# Minibinder variants against CsoR

The target is the copper-sensing transcriptional repressor CsoR.

Target sequence: MHDHKNIIKLLKTAQGQVESVIKMTEDDRYCLDISTQINASIALLKKAQKELLVNHLNTCVLDSINAGSSEEKIEEISVLLKKLL

Starting binder sequence: NPRDIHALRQLIEVLKELARNDQEAFEQNAANLSPEQPGVVPPAERARRRRSVRRRAARHLRRIRRAIRAQ

This is the structural model for those sequences.
Amino acid sequence: MHDHKNIIKLLKTAQGQVESVIKMTEDDRYCLDISTQINASIALLKKAQKELLVNHLNTCVLDSINAGSSEEKIEEISVLLKKLL
Amino acid sequence: NPRDIHALRQLIEVLKELARNDQEAFEQNAANLSPEQPGVVPPAERARRRRSVRRRAARHLRRIRRAIRAQ
Repeated sequence: MHDHKNIIKLLKTAQGQVESVIKMTEDDRYCLDISTQINASIALLKKAQKELLVNHLNTCVLDSINAGSSEEKIEEISVLLKKLL
Repeated sequence: NPRDIHALRQLIEVLKELARNDQEAFEQNAANLSPEQPGVVPPAERARRRRSVRRRAARHLRRIRRAIRAQ
């Protein structure tokens, strides 16, 4: 069973990272350091998005066991997966 | 529906692999590590890994969609 606490933690950490990047930019920090911190925030957001999809797929697995088909849910995952890759 | 369950579980493992890669990217960027340091994956190699994982995911997704349409 997956819960939303880990996803929320990732999102909150990314939020704090973005706040730090804003301060770094206001302070005219070295641009490559700013870029690197932006990339760190992007990585956390990407991870959070993939964990959301894992939770959704776990539901699809349960539905397939119980009802045999989850065609509508699979189409939704297909669209999202294309955007992530 | 053993085919559907297997393919869905494969997609789950692919997404977990991508999430681990994202965790590695976060750790590398948060520590300001050079891509050339030991244990750090260069950006070009990370991109290549993403393409490989993407192809595997697409294959599993097509398999699931065919199985659903056959029901």

All structures and binding effects described here are computed predictions, not measurements.

## Leu8 to Met, Leu15 to Arg

In the binder's first helix, Leu8 touches target Val61 and Ile74, while Leu15 rests against target Leu53, Val54, Leu57 and Leu81. When they become Met and Arg, respectively, contact with the target should weaken. The mutant has no reliable pose, plausibly because arginine brings a charge into a hydrophobic patch, though Met8 may contribute. The starting binder remains the working design.

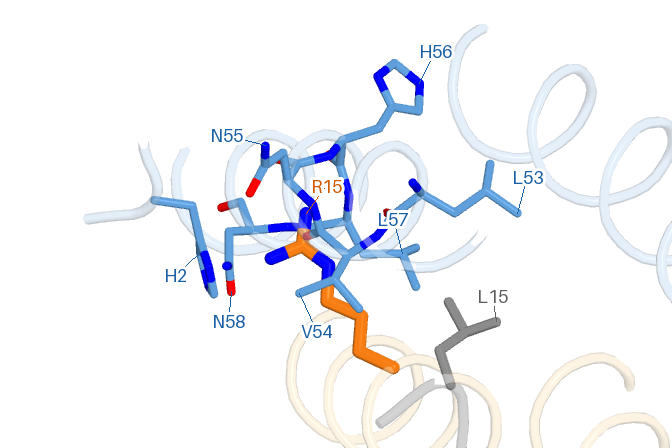
Leu15 to Arg overlaid on the earlier pose near target Leu53, Val54 and Leu57, with the old side chain gray, the new orange and the target blue. Here and below, any dashes link polar atoms that lie close in one sampled model; the description keeps to bonds found in a majority of the models.

## Leu15 to Ile

Here binder Leu15, on that same patch, is replaced by Ile alone. Predicted binding is diminished, and the new contacts are uncertain. Isoleucine matches leucine in size and is also hydrophobic, so the exact shape probably matters.

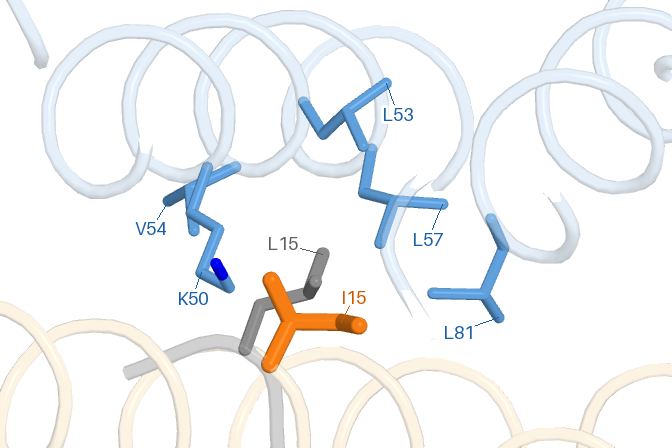
Leu15 to Ile, overlaid among target Leu53, Val54, Leu57 and Leu81.

## Gln23 to Asp, Phe26 to Trp

Binder Gln23 hydrogen-bonds to target Lys47, and binder Phe26 lies against target Ala40 and Leu44. According to the prediction, the mutant with Asp23 and Trp26 binds worse than the working design. Its placement is unresolved. Aspartate may be too short to keep the hydrogen bond, or tryptophan too bulky for the site.

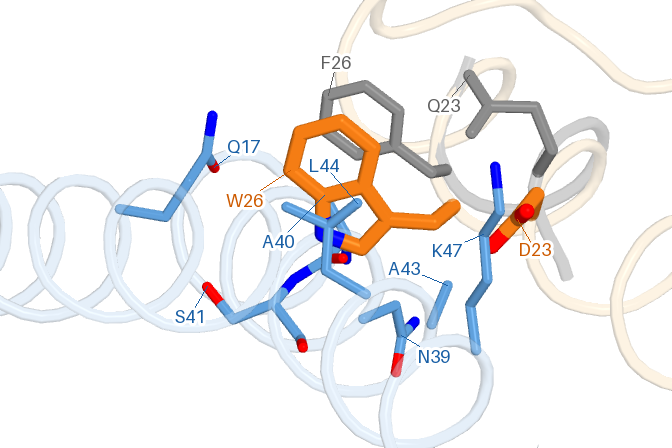
Gln23 to Asp and Phe26 to Trp, overlaid near target Ala40, Leu44 and Lys47.

## Leu15 to Ile, Ala30 to Val

Binder Leu15 sits on the hydrophobic patch, whereas binder Ala30 has no consistent target contact. When they become Ile and Val, binding is expected to weaken. No dependable pose emerges. Ile15 is already unfavorable alone, and Val30 does not rescue it.

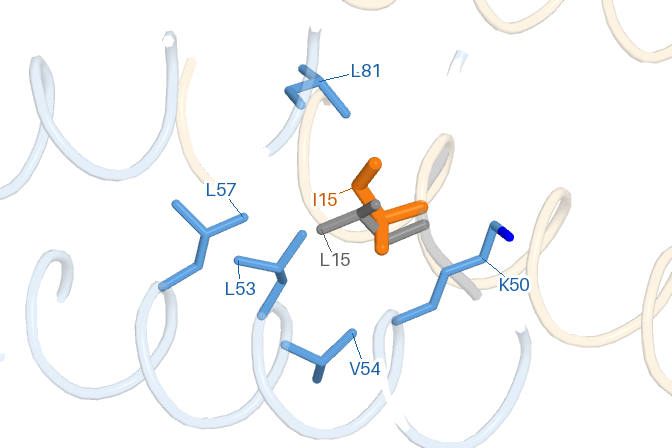
Leu15 to Ile, superimposed beside target Lys50, Leu53, Val54 and Leu57.

## Ala19 to Ile

Here binder Ala19, which only grazes target Lys47 and Lys50, becomes Ile. The replacement lowers computed binding and leaves the contacts undefined. There may be too little room between the helices for a larger, branched side chain.

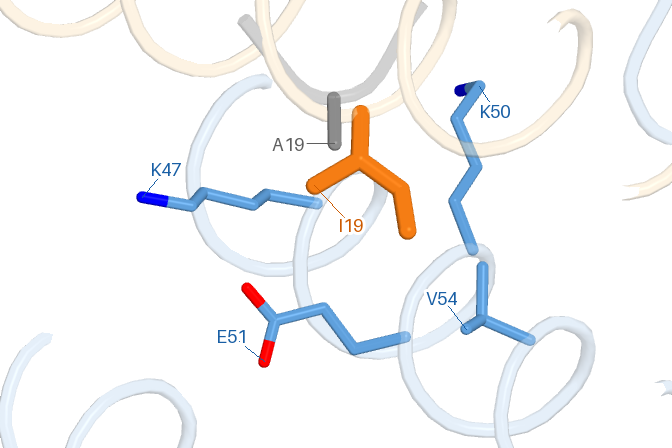
Ala19 to Ile, overlaid near target Lys47, Lys50 and Glu51.

## Lys16 to Arg, Asn29 to Leu

Binder Lys16 touches target Val54, and binder Asn29 meets target Thr36, Asn39 and Ala40. The mutant with Arg16 and Leu29 is predicted to bind worse than the working design. It cannot be placed reliably. Leucine may suit that partly polar site poorly, but its effect cannot be separated from arginine's.

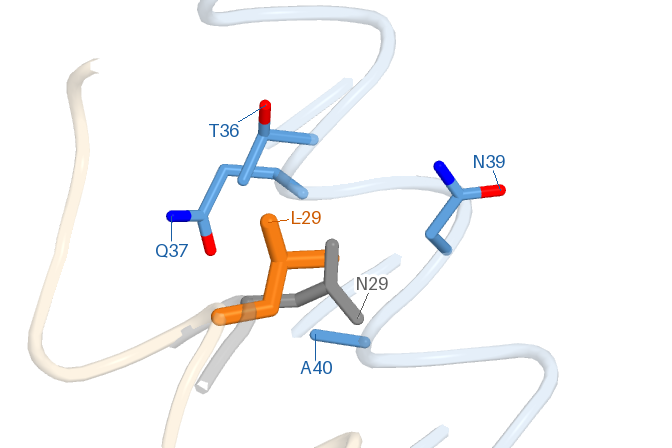
Asn29 to Leu, overlaid near target Thr36, Gln37, Asn39 and Ala40.

## Leu18 to Ala

Leu18, midway along the binder's first helix, leans on target Lys50. When it is trimmed to Ala, modelled binding strengthens greatly. Ala18 still touches target Lys50, which binder Leu15 and Ala19 now also engage, and Val53 in the binder's second helix reaches target Leu85. The smaller side chain probably relieves crowding and lets both helices settle against the target. This mutant becomes the working design.

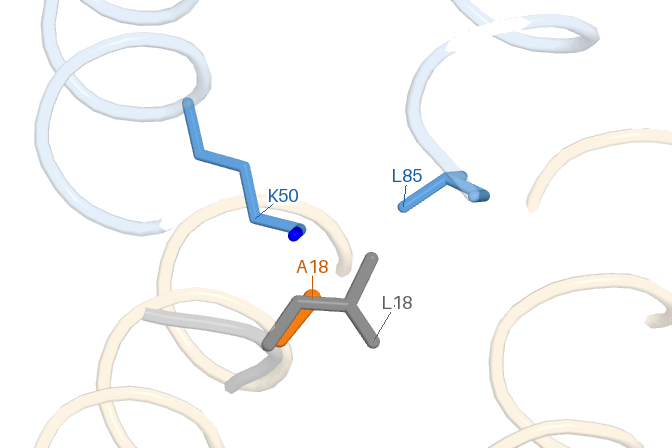
Leu18 to Ala, with target Lys50 and Leu85.

## Leu15 to Tyr

Here binder Leu15, now touching target Lys50, Leu53, Val54 and Leu81, becomes Tyr. Predicted binding falls sharply, with no trustworthy pose. The rigid ring and its hydroxyl are likely too large and polar for this patch.

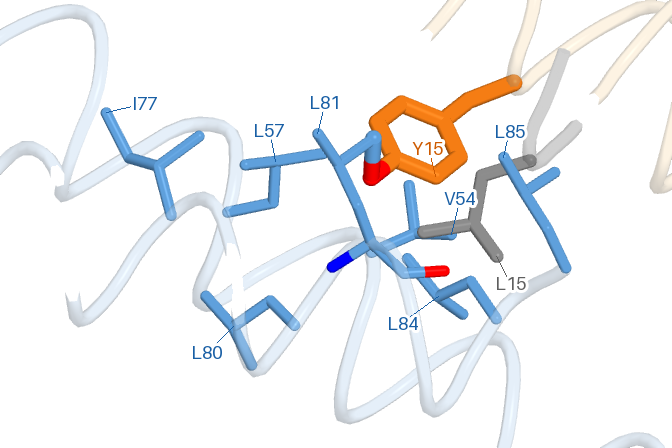
Leu15 to Tyr, with target Val54, Leu57, Leu81 and Leu85.

## Ala18 to Trp

Binder Ala18 presents only a methyl group to target Lys50. According to the prediction, the Trp18 mutant binds far worse than the working design. Its contacts are unresolved, but alanine outperforms both leucine and tryptophan, which suggests that space here is tight.

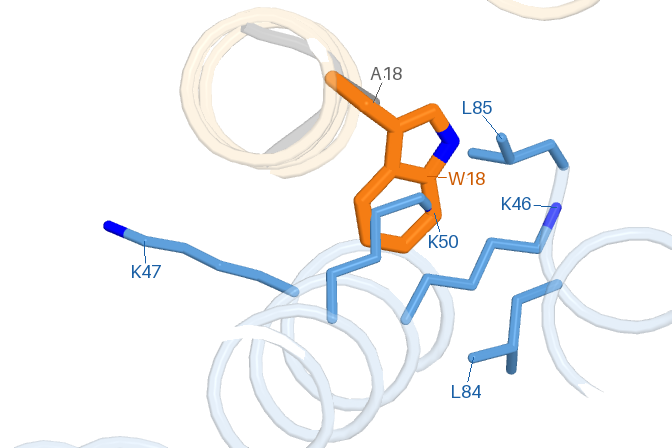
Ala18 to Trp, overlaid near target Lys46, Lys50 and Leu85.

## Phe26 to Glu

Binder Phe26 covers target Ala40 and Leu44. When Glu takes its place, contact with the target should weaken greatly. No clear binding arrangement emerges. A carboxylate is costly to remove from water and probably a poor substitute for a ring on this nonpolar surface.

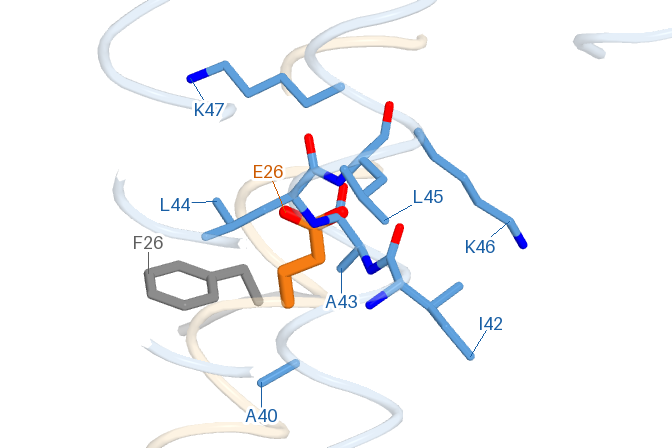
Phe26 to Glu, overlaid near target Ala40, Ala43 and Leu44.

## Phe26 to Tyr, Arg54 to Tyr

Here two binder residues become Tyr: Phe26, which touches target Ala40 and Leu44, and Arg54, which rests on target Leu85 and hydrogen-bonds to its backbone. Computed binding is greatly diminished.

Tyr26 keeps no stable contact, and Tyr54 instead meets target Ile65. Binder Leu15 and Ala19 lose target Lys50, and binder Leu61 loses target Leu81. Changes so widespread suggest that the whole binder shifts, which either replacement could cause.

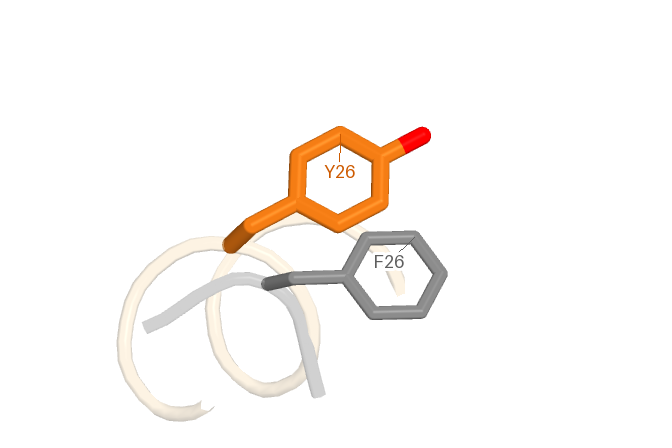
Phe26 to Tyr, with the old binder overlaid on the new pose and no target residue near enough to draw.

## Asp4 to Asn, Asp22 to Asn

Binder Asp4 just brushes target Ser64 and Ser69. Binder Asp22 lies among target Lys46, Lys47 and Lys50, forming a salt bridge with the last. With Asn at both positions, the mutant is predicted to bind far worse than the working design. Its pose is uncertain. Losing the charge beside the lysines is the likelier cause, although neither replacement is tested alone.

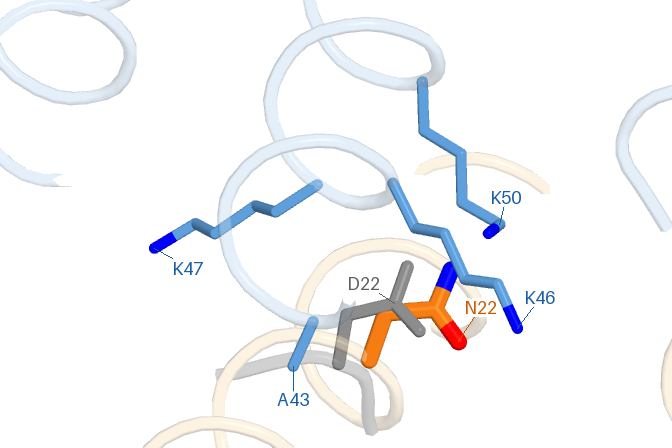
Asp22 to Asn, overlaid among target Lys46, Lys47 and Lys50.

## Ala19 to Pro, Arg54 to His

Binder Ala19 touches target Lys50, and binder Arg54 holds target Leu85. When they become Pro and His, binding is expected to weaken markedly. The new contacts cannot be assigned. Proline lacks a backbone NH and may distort the first helix, while histidine may fall short of arginine's hydrogen-bond partner.

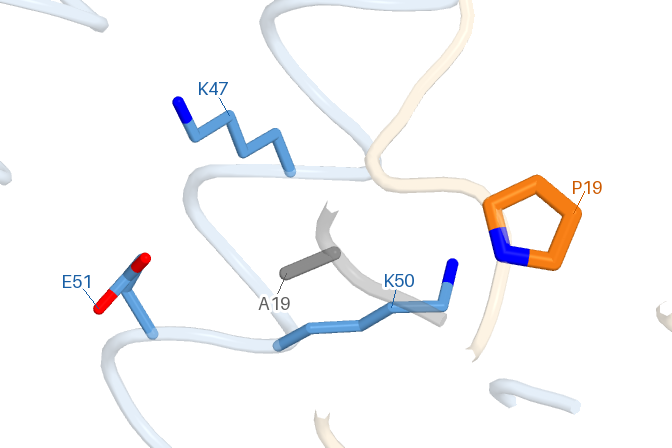
Ala19 to Pro, overlaid near target Lys47, Lys50 and Glu51.

## Ile5 to His, Leu15 to Glu

Here binder Ile5, against target Ser64 and Ile65, becomes His, and binder Leu15, on the patch around target Leu53 and Val54, becomes Glu. Predicted binding drops steeply, without a settled pose. Both replacements add polarity at largely hydrophobic contacts, and burying glutamate is likely to be especially costly.

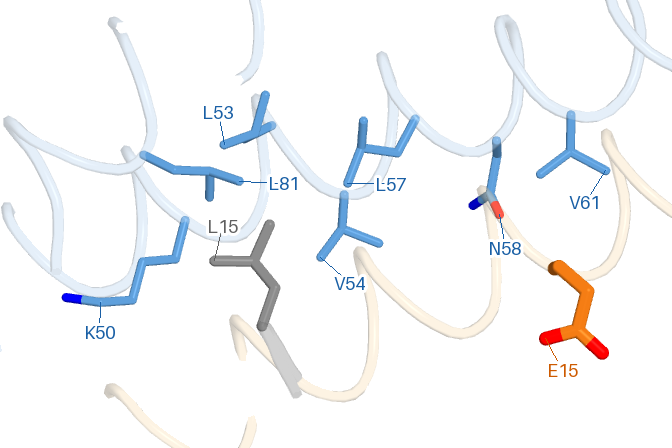
Leu15 to Glu, overlaid among target Lys50, Leu53, Val54 and Leu81.

## Leu8 to Asn, Leu61 to Val

Binder Leu8 contacts target Val61, while Leu61 in the binder's second helix meets target Ser78 and Leu81. According to the prediction, the mutant with Asn8 and Val61 binds far worse than the working design. Its position is poorly defined. Polar asparagine and shorter valine may cost both helices some hydrophobic contact.

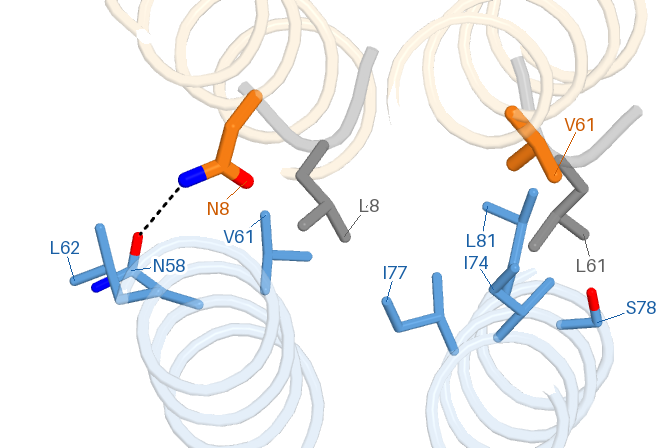
Leu8 to Asn and Leu61 to Val, with target Val61, Ile74, Ser78 and Leu81.

## Leu15 to Val, Ile68 to Leu

Binder Leu15 touches target Lys50, Leu53, Val54 and Leu81, and binder Ile68 touches target Ser69, Ser70, Glu71 and Ile74. When they become Val and Leu, contact with the target should strengthen.

Val15 gives up target Leu81 and Leu68 gives up target Ser69, each keeping its other partners. Binder Arg65 gains target Ile74, while binder Ala19 loses target Lys50. Compact valine may fit the close approach near binder Ala18, or Leu68 may seat the second helix better, but neither can be credited alone. Both are carried into the working design.

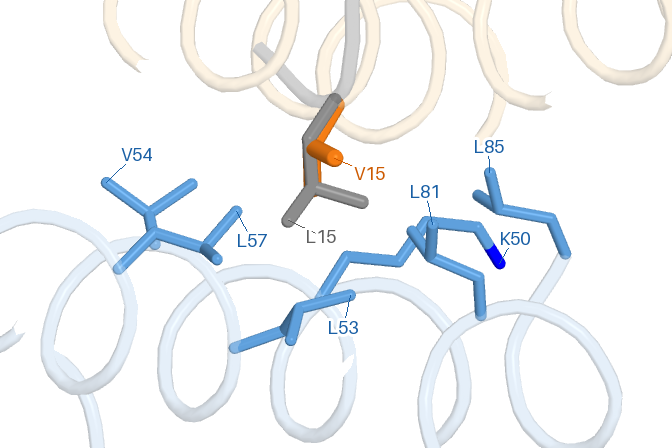
Leu15 to Val, with target Lys50, Leu53, Val54 and Leu81.

## Leu15 to Val, Leu18 to Ala and Ile68 to Leu together

The best design in the series carries these three replacements and is predicted to bind far better than the starting binder, with a confidently modelled interface.

Its sequence: NPRDIHALRQLIEVVKEAARNDQEAFEQNAANLSPEQPGVVPPAERARRRRSVRRRAARHLRRIRRALRAQ

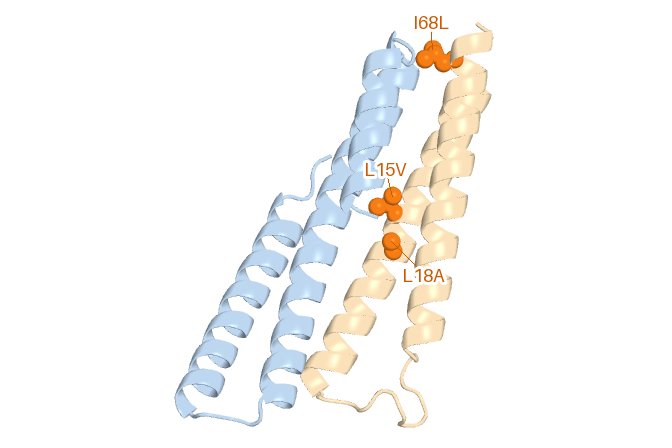
The whole complex, with the target pale blue, the binder pale orange and binder Val15, Ala18 and Leu68 as orange spheres.

## What the predictions favor

The predictions favor an aliphatic face on the binder's first helix, where Ile5, Leu8, Leu11, Ile12 and Val15 follow the target from Leu53 to Ile65. Binder position 15 accepts Leu, or Val alongside Ala18 and Leu68. Ile, tried only with Leu18 present, fares worse for reasons the contacts do not explain.

The clearest preference is for a small residue opposite target Lys50, with Ala favored at binder positions 18 and 19. Further along, the best design keeps acidic Asp22 by the target's lysines, Gln23 hydrogen-bonded to target Lys47, Phe26 over target Ala40 and Leu44, and polar Asn29 near target Asn39.

On the binder's second helix, Leu61, Ile64 and Leu68 cover target Ile74, Ile77 and Leu81. Binder Arg54 hydrogen-bonds to the backbone of target Leu85, and binder Arg65 and Arg69 form salt bridges with target Glu75 and Glu71.

Single replacements argue against bulk at binder positions 18 and 19, Tyr at 15 and Glu at 26. Paired replacements argue, less directly, against charge at 15, polar residues at 5 and 8, proline at 19, and losing Asp22 or Arg54.